Designing a minibinder against a YfiR family protein from Cupriavidus

The binder covers a surface of this YfiR family protein made of an exposed strand edge, short helices and the loops beside them. Leucine, valine, alanine and proline side chains form a nonpolar patch, with charged residues and free backbone groups around it.

Target sequence: MTAQPAPQRTDLVARVVFSLLGYARWPVERDPVQLCVDSTSRYSARLMEGGTLANGRPVRARQVDVLADMLHPACDALYIGAMNEARRKRLSGELTGRPVLVIAEEDFECEVGSMFCLNIRDQQISFRVNLDTLARSGVHVHPGVLQLGRRKGAPS

Starting binder, 88 residues: NNKKKNKQAKKNLKKIKERDKEFRKKIGKSPDEELTEEEEEELRKFMFELAKKFMKEKGYPYSEDKAEQFAEMFAYIAQGKADAEIIN

Here is the predicted structure of the unmutated complex.
């Protein structure tokens, strides 16, 4: 097992996810921003350390086990690992009416439950944005987030 | 790309690009010219009507905050600034 690919990916994931959080606004702002991290996620070690967003807001991470149908009530954002469509639909139903920013580590279709779905490569992350999911959430997201997708490497 | 999702995404993109073309005719700029910060603000305001129509067509509960969010994103997409893949 090589440690190099996993640390690179965990660093990239943390950078992208914290950037996404910085572009988001909730109807009731909490400090620290409560980031719930699904225990089955693979590249979340740096996320679990928490941090401070570029806008100065602190982020507190906590581990949750969404596959065991236990969802903590205090999540502002939820970073989830891979799950099948039935679980995505159930999770989406549990989050109905709650302004939770949902980011999926692995959801290639990005059709159900997640606003942002990461495509994690060894040296870059791009992502898909589901506008319908975002529109139905209570979370407002600044359009600058659309440039955080690094599907094609543009210098910046 | 799912053909069904691509068809809807292409229809939405076409509406955004047509609205941007209309705006650029009003201010006398070609599609390749960069907009000033003030012109970007005006484009966002111009996209607000498209955003309201989009929300009505989709059956979303109206919210001025959400209409502004869509208008901002539509303006960003129209200017070719979106690197992320859009799913609707």
């Amino acid at each position: 097992m090589t440690a190099q690919p996993a640390p690179q990916r965990t660093d990239l994931v943390a950078r992208v996810v914290f950037s996404l959080l910085g572009y988001a606004r909730w109807p009731v702002e909490r400090d620290p921003v409560q980031l719930c991290v699904d225990s089955t996620s693979r590249y979340s070690a740096r996320l679990m350390e928490g941090g401070t967003l570029a806008n100065g807001r602190p982020v507190r991470a906590r581990q949750v086990d969404v596959l065991a149908d236990m969802l903590h009530p205090a999540c502002d954002a939820l970073y989830i690992g891979a799950m099948n469509e039935a679980r995505r639909k159930r999770l989406s139903g549990e989050l109905t009416g709650r302004p939770v920013l949902v980011i999926a580590e692995e959801d290639f279709e990005c059709e159900v439950g997640s606003m942002f779905c990461l495509n994690i490569r060894d040296q870059q992350i791009s992502f898909r944005v589901n506008l319908d999911t975002l529109a139905r959430s209570g979370v407002h997201v600044h359009p600058g987030v659309l440039q955080l997708g690094r599907r094609k490497g543009a210098p910046s | 790309n799912n053909k069904k999702k691509n068809k809807q995404a292409k229809k939405n993109l076409k509406k955004i690009k047509e609205r941007d073309k209309e705006f650029r005719k009003k201010i006398g700029k070609s599609p390749d010219e960069e907009l000033t910060e003030e012109e970007e603000e005006e484009l966002r305001k111009f996209m607000f009507e498209l955003a309201k129509k989009f929300m009505k067509e989709k059956g979303y509960p109206y919210s001025e905050d959400k209409a502004e969010q869509f208008a901002e994103m539509f303006a960003y997409i129209a200017q070719g600034k979106a690197d992320a893949e859009i799913i609707n």

At the start, the binder's third helix lays F70, M73, Y76 and I77 across a patch that includes target L131, L134, P143 and L146. Binder residues 85 to 87 pair with the target strand around V129, and the first helix reaches target E111. Every residue numbered above 100 belongs to the target, and the others belong to the binder.

The structures and binding effects described here, however plausible, are computed rather than measured. Each mutant is built on and compared with the reference, the best design so far.

1. The swap D65->S leaves predicted affinity about the same. Aspartate and serine both only graze target H140 from the third helix, which suggests that the negative charge contributes little here. The starting design remains the reference.

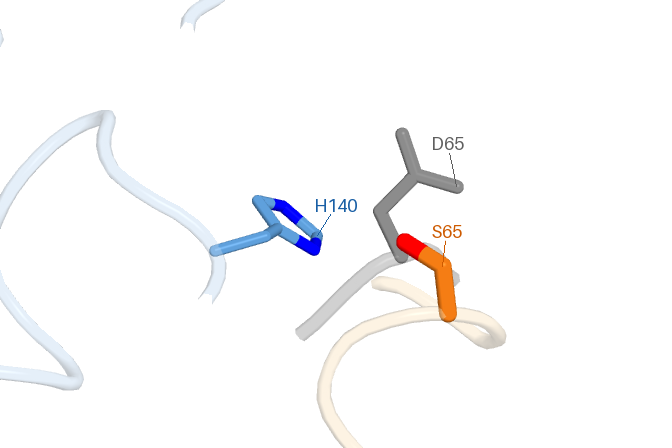
D65->S beside target H140, with the old side chain in gray, the new one in orange and target residues in blue. The close-ups each come from a single predicted structure, whose polar contacts are dashed; a bond that most other predictions lack is treated as absent in the text.

2. K5->N with Q69->H has no clear effect on predicted binding. N5 still lies against target E111 and adds a hydrogen bond to it. H69, like glutamine, hydrogen-bonds to the backbone of target V141, while nearby binder K66 changes backbone partners. The new polar side chains seem to do much the same jobs as the old ones, and neither is kept.

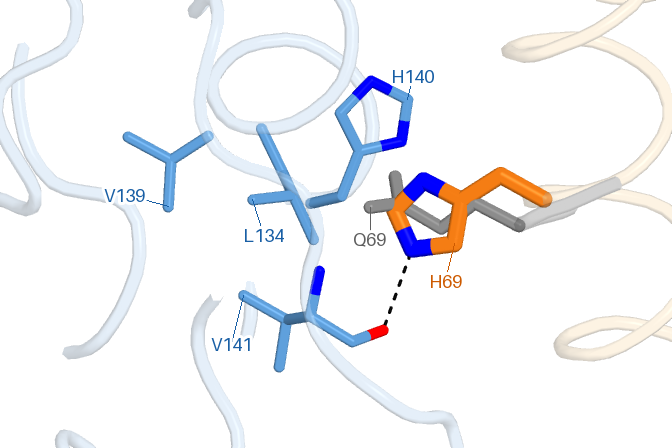
Q69->H among target L134, V139, H140 and V141.

3. Combining I77->V and I87->S is predicted to be roughly neutral. The shorter V77 nearly loses touch with target L146. S87 gives up the backbone pairing with target L131 but hydrogen-bonds to the backbone of C110 and V129, and binder F54 and F74 settle against L131. These gains may offset the losses, and the reference is unchanged.

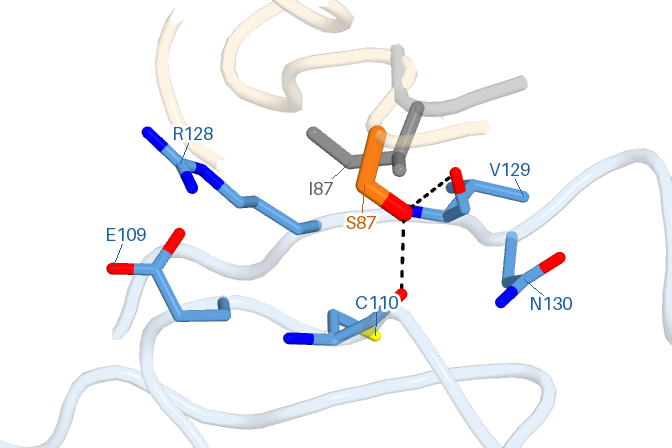
I87->S with target E109, C110, R128, V129 and N130.

4. M73->Q and Y76->Q together are predicted to weaken binding. In the reference, M73 rests on target L134, V141, P143 and L146, while Y76 covers P143, G144 and L146 and hydrogen-bonds to Q147. The mutant cannot be placed reliably and is dropped. Polar glutamines probably cover this nonpolar patch poorly, though the two swaps cannot be judged separately.

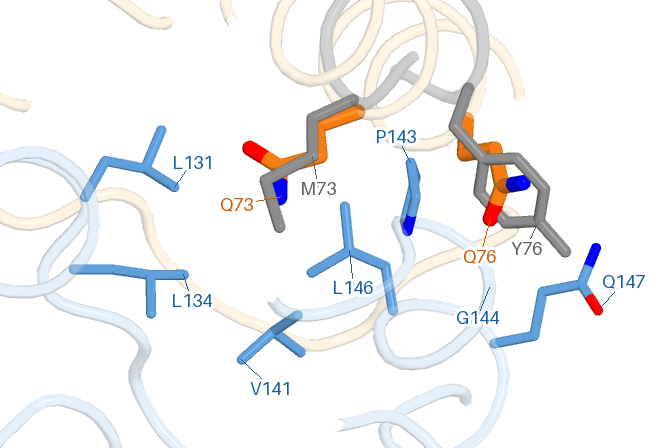
M73->Q and Y76->Q over target L134, V141, P143, L146 and Q147.

5. With F70->N, A84->F and E85->R, predicted affinity decreases. The mutant's position on the target is uncertain, but the old contacts suggest a cost for each swap. Asparagine removes the ring lying on target L131 and A135, phenylalanine may crowd F127 and L146, and arginine puts a like charge where E85 forms a salt bridge with R128. None is carried forward.

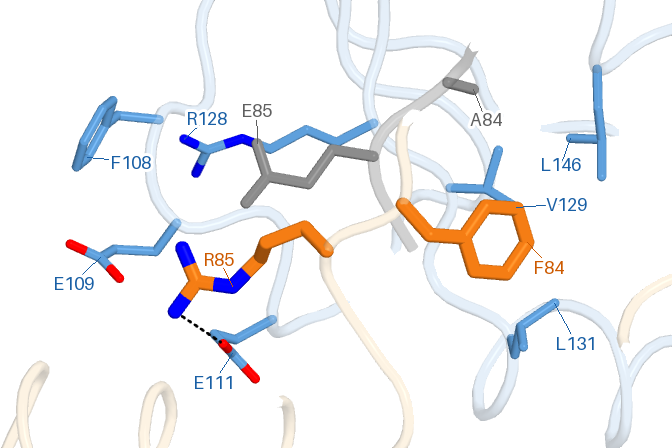
E85->R and A84->F near target E109, R128, V129, L131 and L146.

6. The mutant carrying F70->V, K81->R and A84->S shows little change in predicted affinity. V70 loses most of the ring's packing, but R81 leans on target Q147, and S84 stays against F127 while adding a hydrogen bond to the backbone of L146. A small polar residue apparently fits at position 84, at least in this combination. The reference stays.

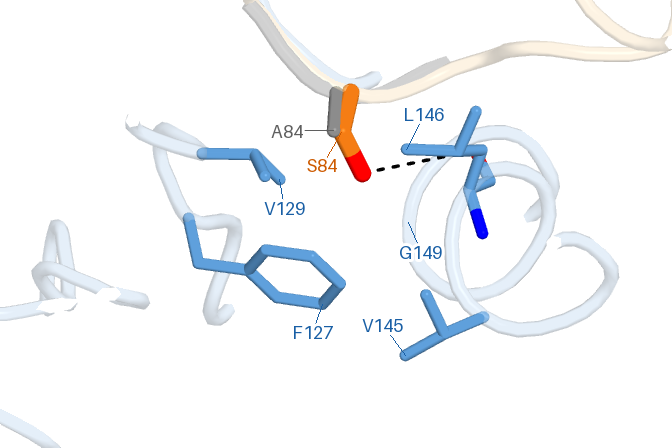
A84->S beside target F127, V129, V145, L146 and G149.

7. I77->N, A82->E and A84->S are predicted to destabilize the complex. All three original side chains touch target L146, and no dependable arrangement emerges for their replacements. Since S84 is tolerated in mutant 6, the likelier cause is the amide at 77, the charge at 82, or the combined polarity around that leucine. The mutant is set aside.

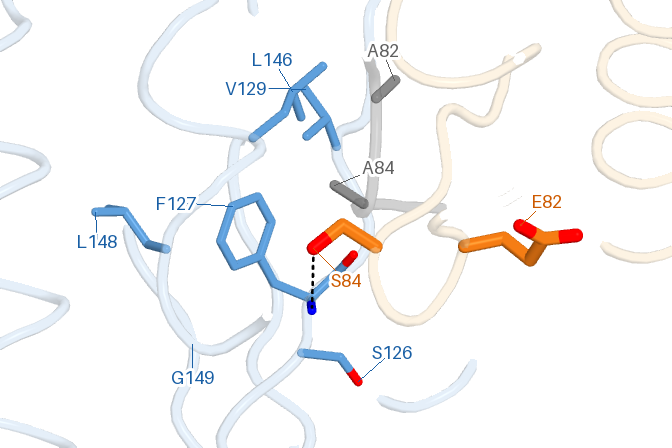
A84->S and A82->E near target F127, V129, L146 and G149.

8. For E85->W alone, the predicted effect is negative. E85 pairs its backbone with the target strand and forms a salt bridge with target R128. Tryptophan cannot supply that charge, and its bulk may disturb the pairing, although the mutant's structure is too uncertain to show this. Glutamate is retained.

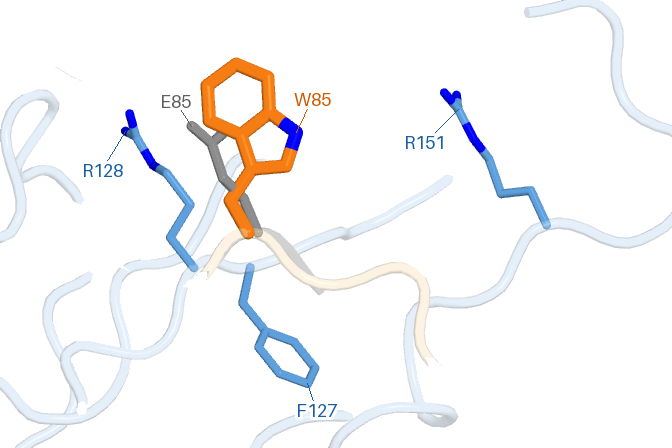
E85->W with target F127, R128 and R151.

9. N88->A, at the binder's C terminus, is predicted to strengthen binding. Asparagine only brushes target N130, L131 and D132, whereas alanine sits against D132. Binder F54 gains contact with L131 and A135, and K58 with D132, although Y60 loses its hydrogen bond to D132. The smaller residue may let this region settle closer. This mutant becomes the reference.

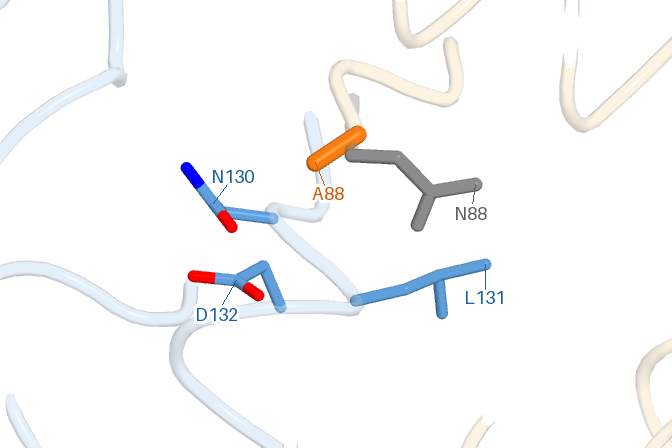
N88->A next to target N130, L131 and D132.

10. With K81->T, predicted affinity decreases sharply. K81 lies in the loop between the third helix and the strand, and in the current reference its backbone hydrogen-bonds to target Q147. The mutant has no trustworthy placement. Arginine is tolerated here in mutant 6, so the loss of a long cationic side chain, or threonine's branching near the backbone, may be responsible. K81 stays.

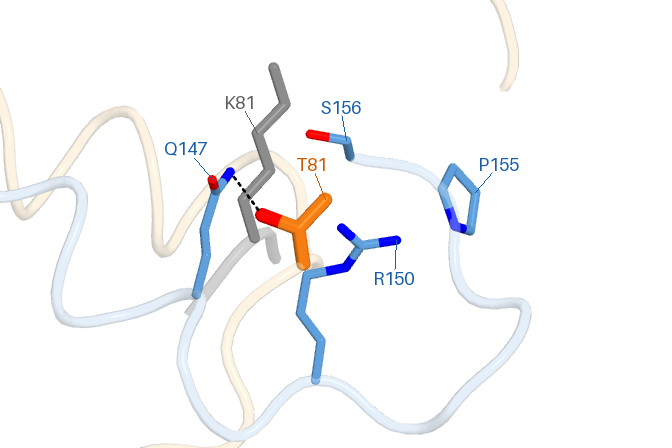
K81->T near target Q147, R150, P155 and S156.

11. G59->L, K66->Y and A84->F are predicted to destabilize the complex severely. In the reference, K66 hydrogen-bonds to the backbone of target L134, S137 and V139, at the end of a helix where exposed carbonyls suit an ammonium group. Tyrosine is unlikely to reproduce this, while L59 may strain its loop and F84 may crowd target F127. With no reliable model of the bound mutant, these remain possibilities, and all three swaps are discarded.

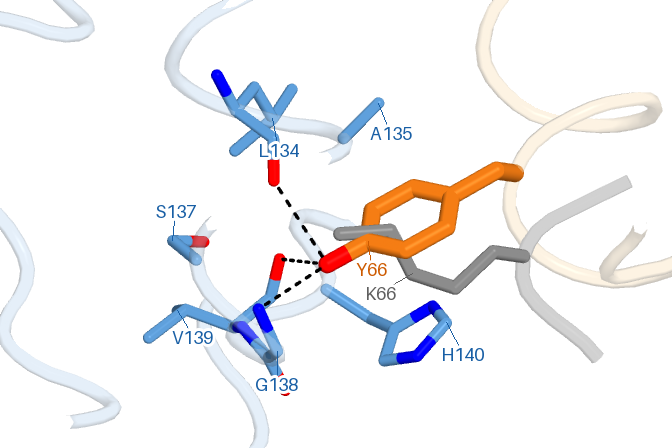
K66->Y among target L134, A135, S137, G138, V139 and H140.

12. Pairing N2->Y with A84->W is predicted to weaken binding greatly. N2 normally lies against target E109 and E111, while A84 touches F127 and bonds through its backbone to L146. The new contacts cannot be resolved, and the reference stands. Every mutant with an aromatic residue at 84 has fared worse, which suggests limited room, although none tests that position alone.

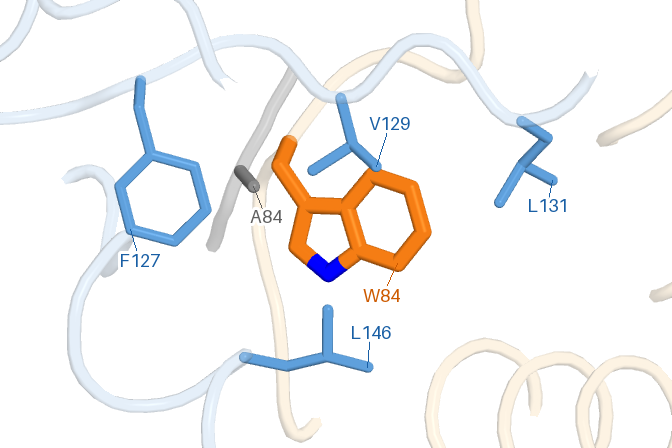
A84->W with target F127, V129, L131 and L146.

13. The single swap S63->A has a strongly negative predicted effect. S63 sits in the loop before the third helix and scarcely reaches target H140, and the mutant cannot be positioned with confidence. The contacts do not explain this result. The hydroxyl might help to organize the start of the binder's own helix. Serine is kept.

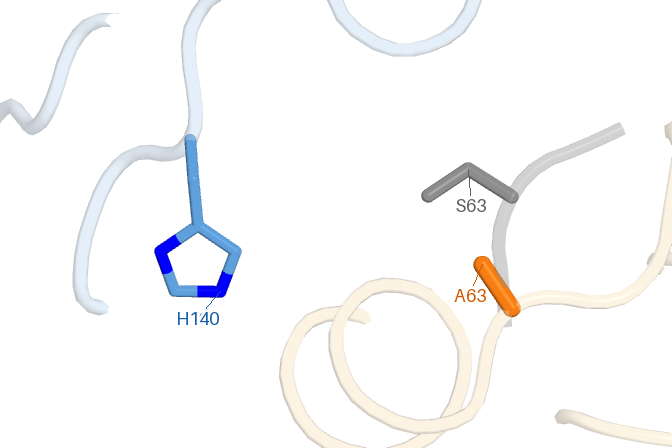
S63->A near target H140.

14. With Q8->R, Q69->N and I87->V, predicted affinity increases. Q8 has no lasting target contact, but R8 forms a salt bridge with E111. V87 keeps the backbone pairing with target V129 and the packing against C110 and R128, while the shorter N69 loses its hydrogen bond to V141. The new charge pair is a plausible contributor, but its effect is not isolated. All three swaps join A88 in the reference.

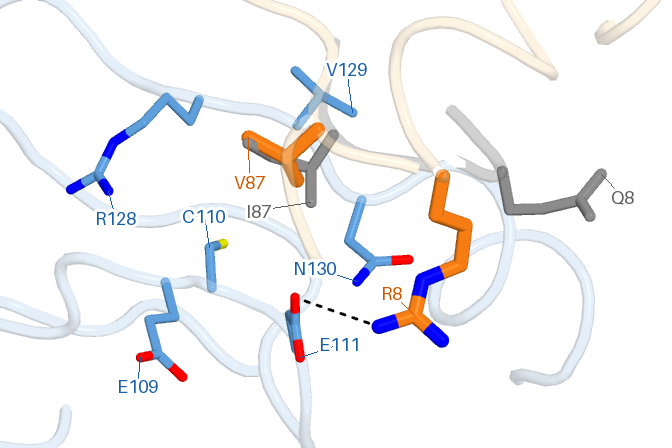
I87->V and Q8->R with target C110, E111, R128, V129 and N130.

15. N12->L plus D83->G is predicted to stabilize the complex. Position 12 shifts from a faint contact with target D132 to an equally faint one with L131. G83 gives up aspartate's contacts with Q147, G149 and R150 but keeps the backbone hydrogen bond to L146. Binder N69 now bonds to the backbone of V141, and V87 pairs with L131. A more flexible loop may help the helix and strand seat together, though L12 could also contribute. Both swaps are carried forward.

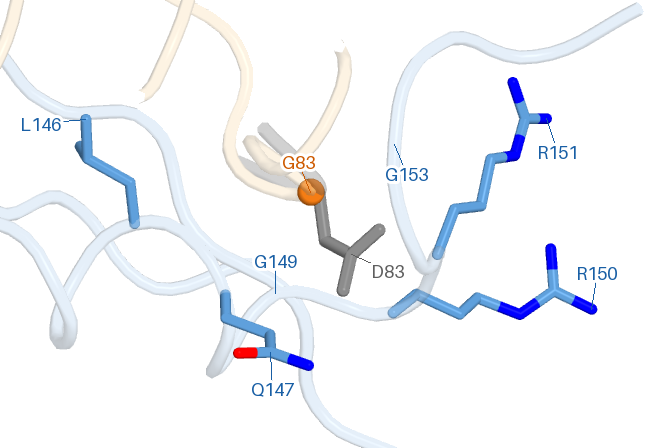
D83->G beside target L146, Q147, G149 and R150.

16. The predicted effect of N1->S with A78->G is positive. Neither original residue holds a steady contact with the target. S1 only skims target E111, and G78, in the third helix, still has no regular partner, so the contacts offer no clear explanation. The mutant becomes the reference.

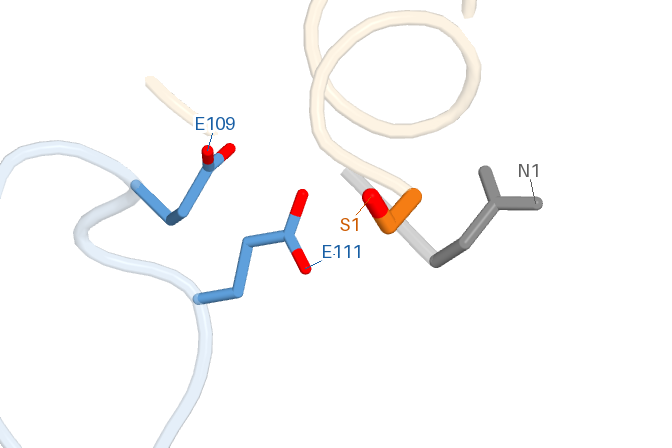
N1->S near target E109 and E111.

17. Y60->I is predicted to weaken binding. From its loop, tyrosine lies against target D132, A135 and R136 and hydrogen-bonds to D132. Isoleucine keeps A135 and R136 but loses D132, and binder K5 also loses its salt bridge to that aspartate. The ring's reach and its hydroxyl probably suit this partly polar site better than a short aliphatic group does. Y60 is retained.

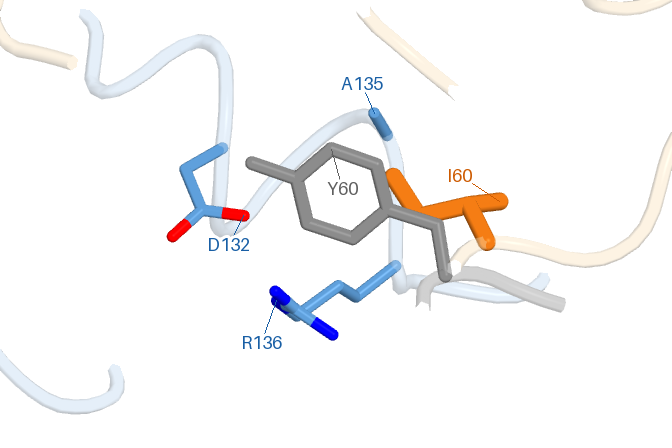
Y60->I against target D132, A135 and R136.

18. When K5->R accompanies G83->K, predicted affinity decreases. R5 still touches target E111 but lacks lysine's salt bridge to D132, and binder N2 loses its backbone hydrogen bond to E111. K83 keeps the backbone bond to target L146 and adds contact with Q147. The lost polar contacts or a stiffer loop could account for the decline, and neither swap is kept.

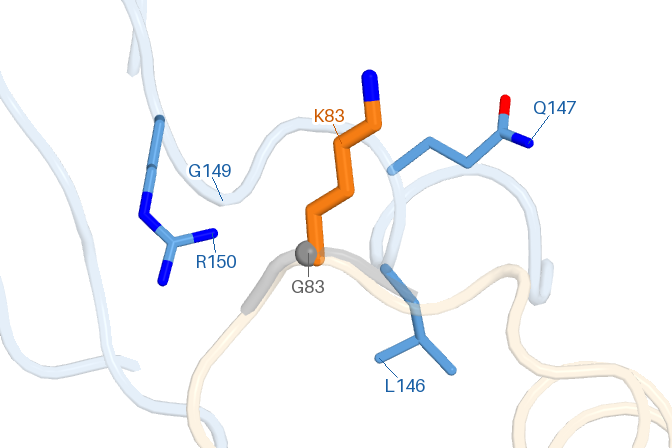
G83->K beside target L146, Q147, G149 and R150.

The best design overall is mutant 16, which carries N1->S, Q8->R, N12->L, Q69->N, A78->G, D83->G, I87->V and N88->A. It is predicted to bind far better than the starting design, and its interface is modelled with confidence.

Final sequence: SNKKKNKRAKKLLKKIKERDKEFRKKIGKSPDEELTEEEEEELRKFMFELAKKFMKEKGYPYSEDKAENFAEMFAYIGQGKAGAEIVA

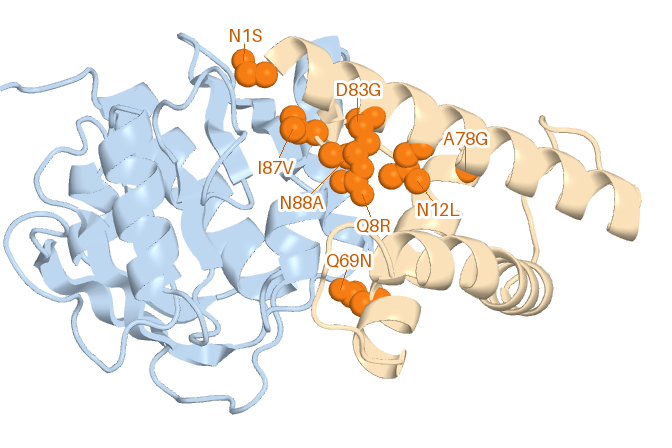
The whole final complex, with the target in pale blue, the binder in pale orange and the side chains that differ from the start as orange spheres.

The predictions favor a binder that covers target L131, L134, V141, P143 and L146 with nonpolar side chains. Binder F70, M73, Y76 and I77 do this, helped by A82, A84 and I86. Valine is tolerated at 70 or 77 in the combinations tried, whereas mutants that bring amides into this helical face lose predicted affinity.

Along the target strand, the predictions favor backbone pairing from binder positions 85 to 87, with glutamate at 85 facing target R128, a compact residue such as valine at 87, and alanine at 88. The approach loop does best with glycine at 83 and a small residue at 84, and it accepts lysine or arginine at 81.

At the rim, the favored design offers K66 and a hydrogen-bonding side chain at 69 to the target's exposed backbone. It surrounds target D132 with Y60 and the positive charges of K5, K58 and R8, which pairs with D132 rather than E111 in the final model. The predictions argue against threonine at 81, alanine at 63, tryptophan at 85 and isoleucine at 60, each tested alone. From combined swaps, and so less firmly, they also argue against aromatic bulk at 84 and tyrosine at 66.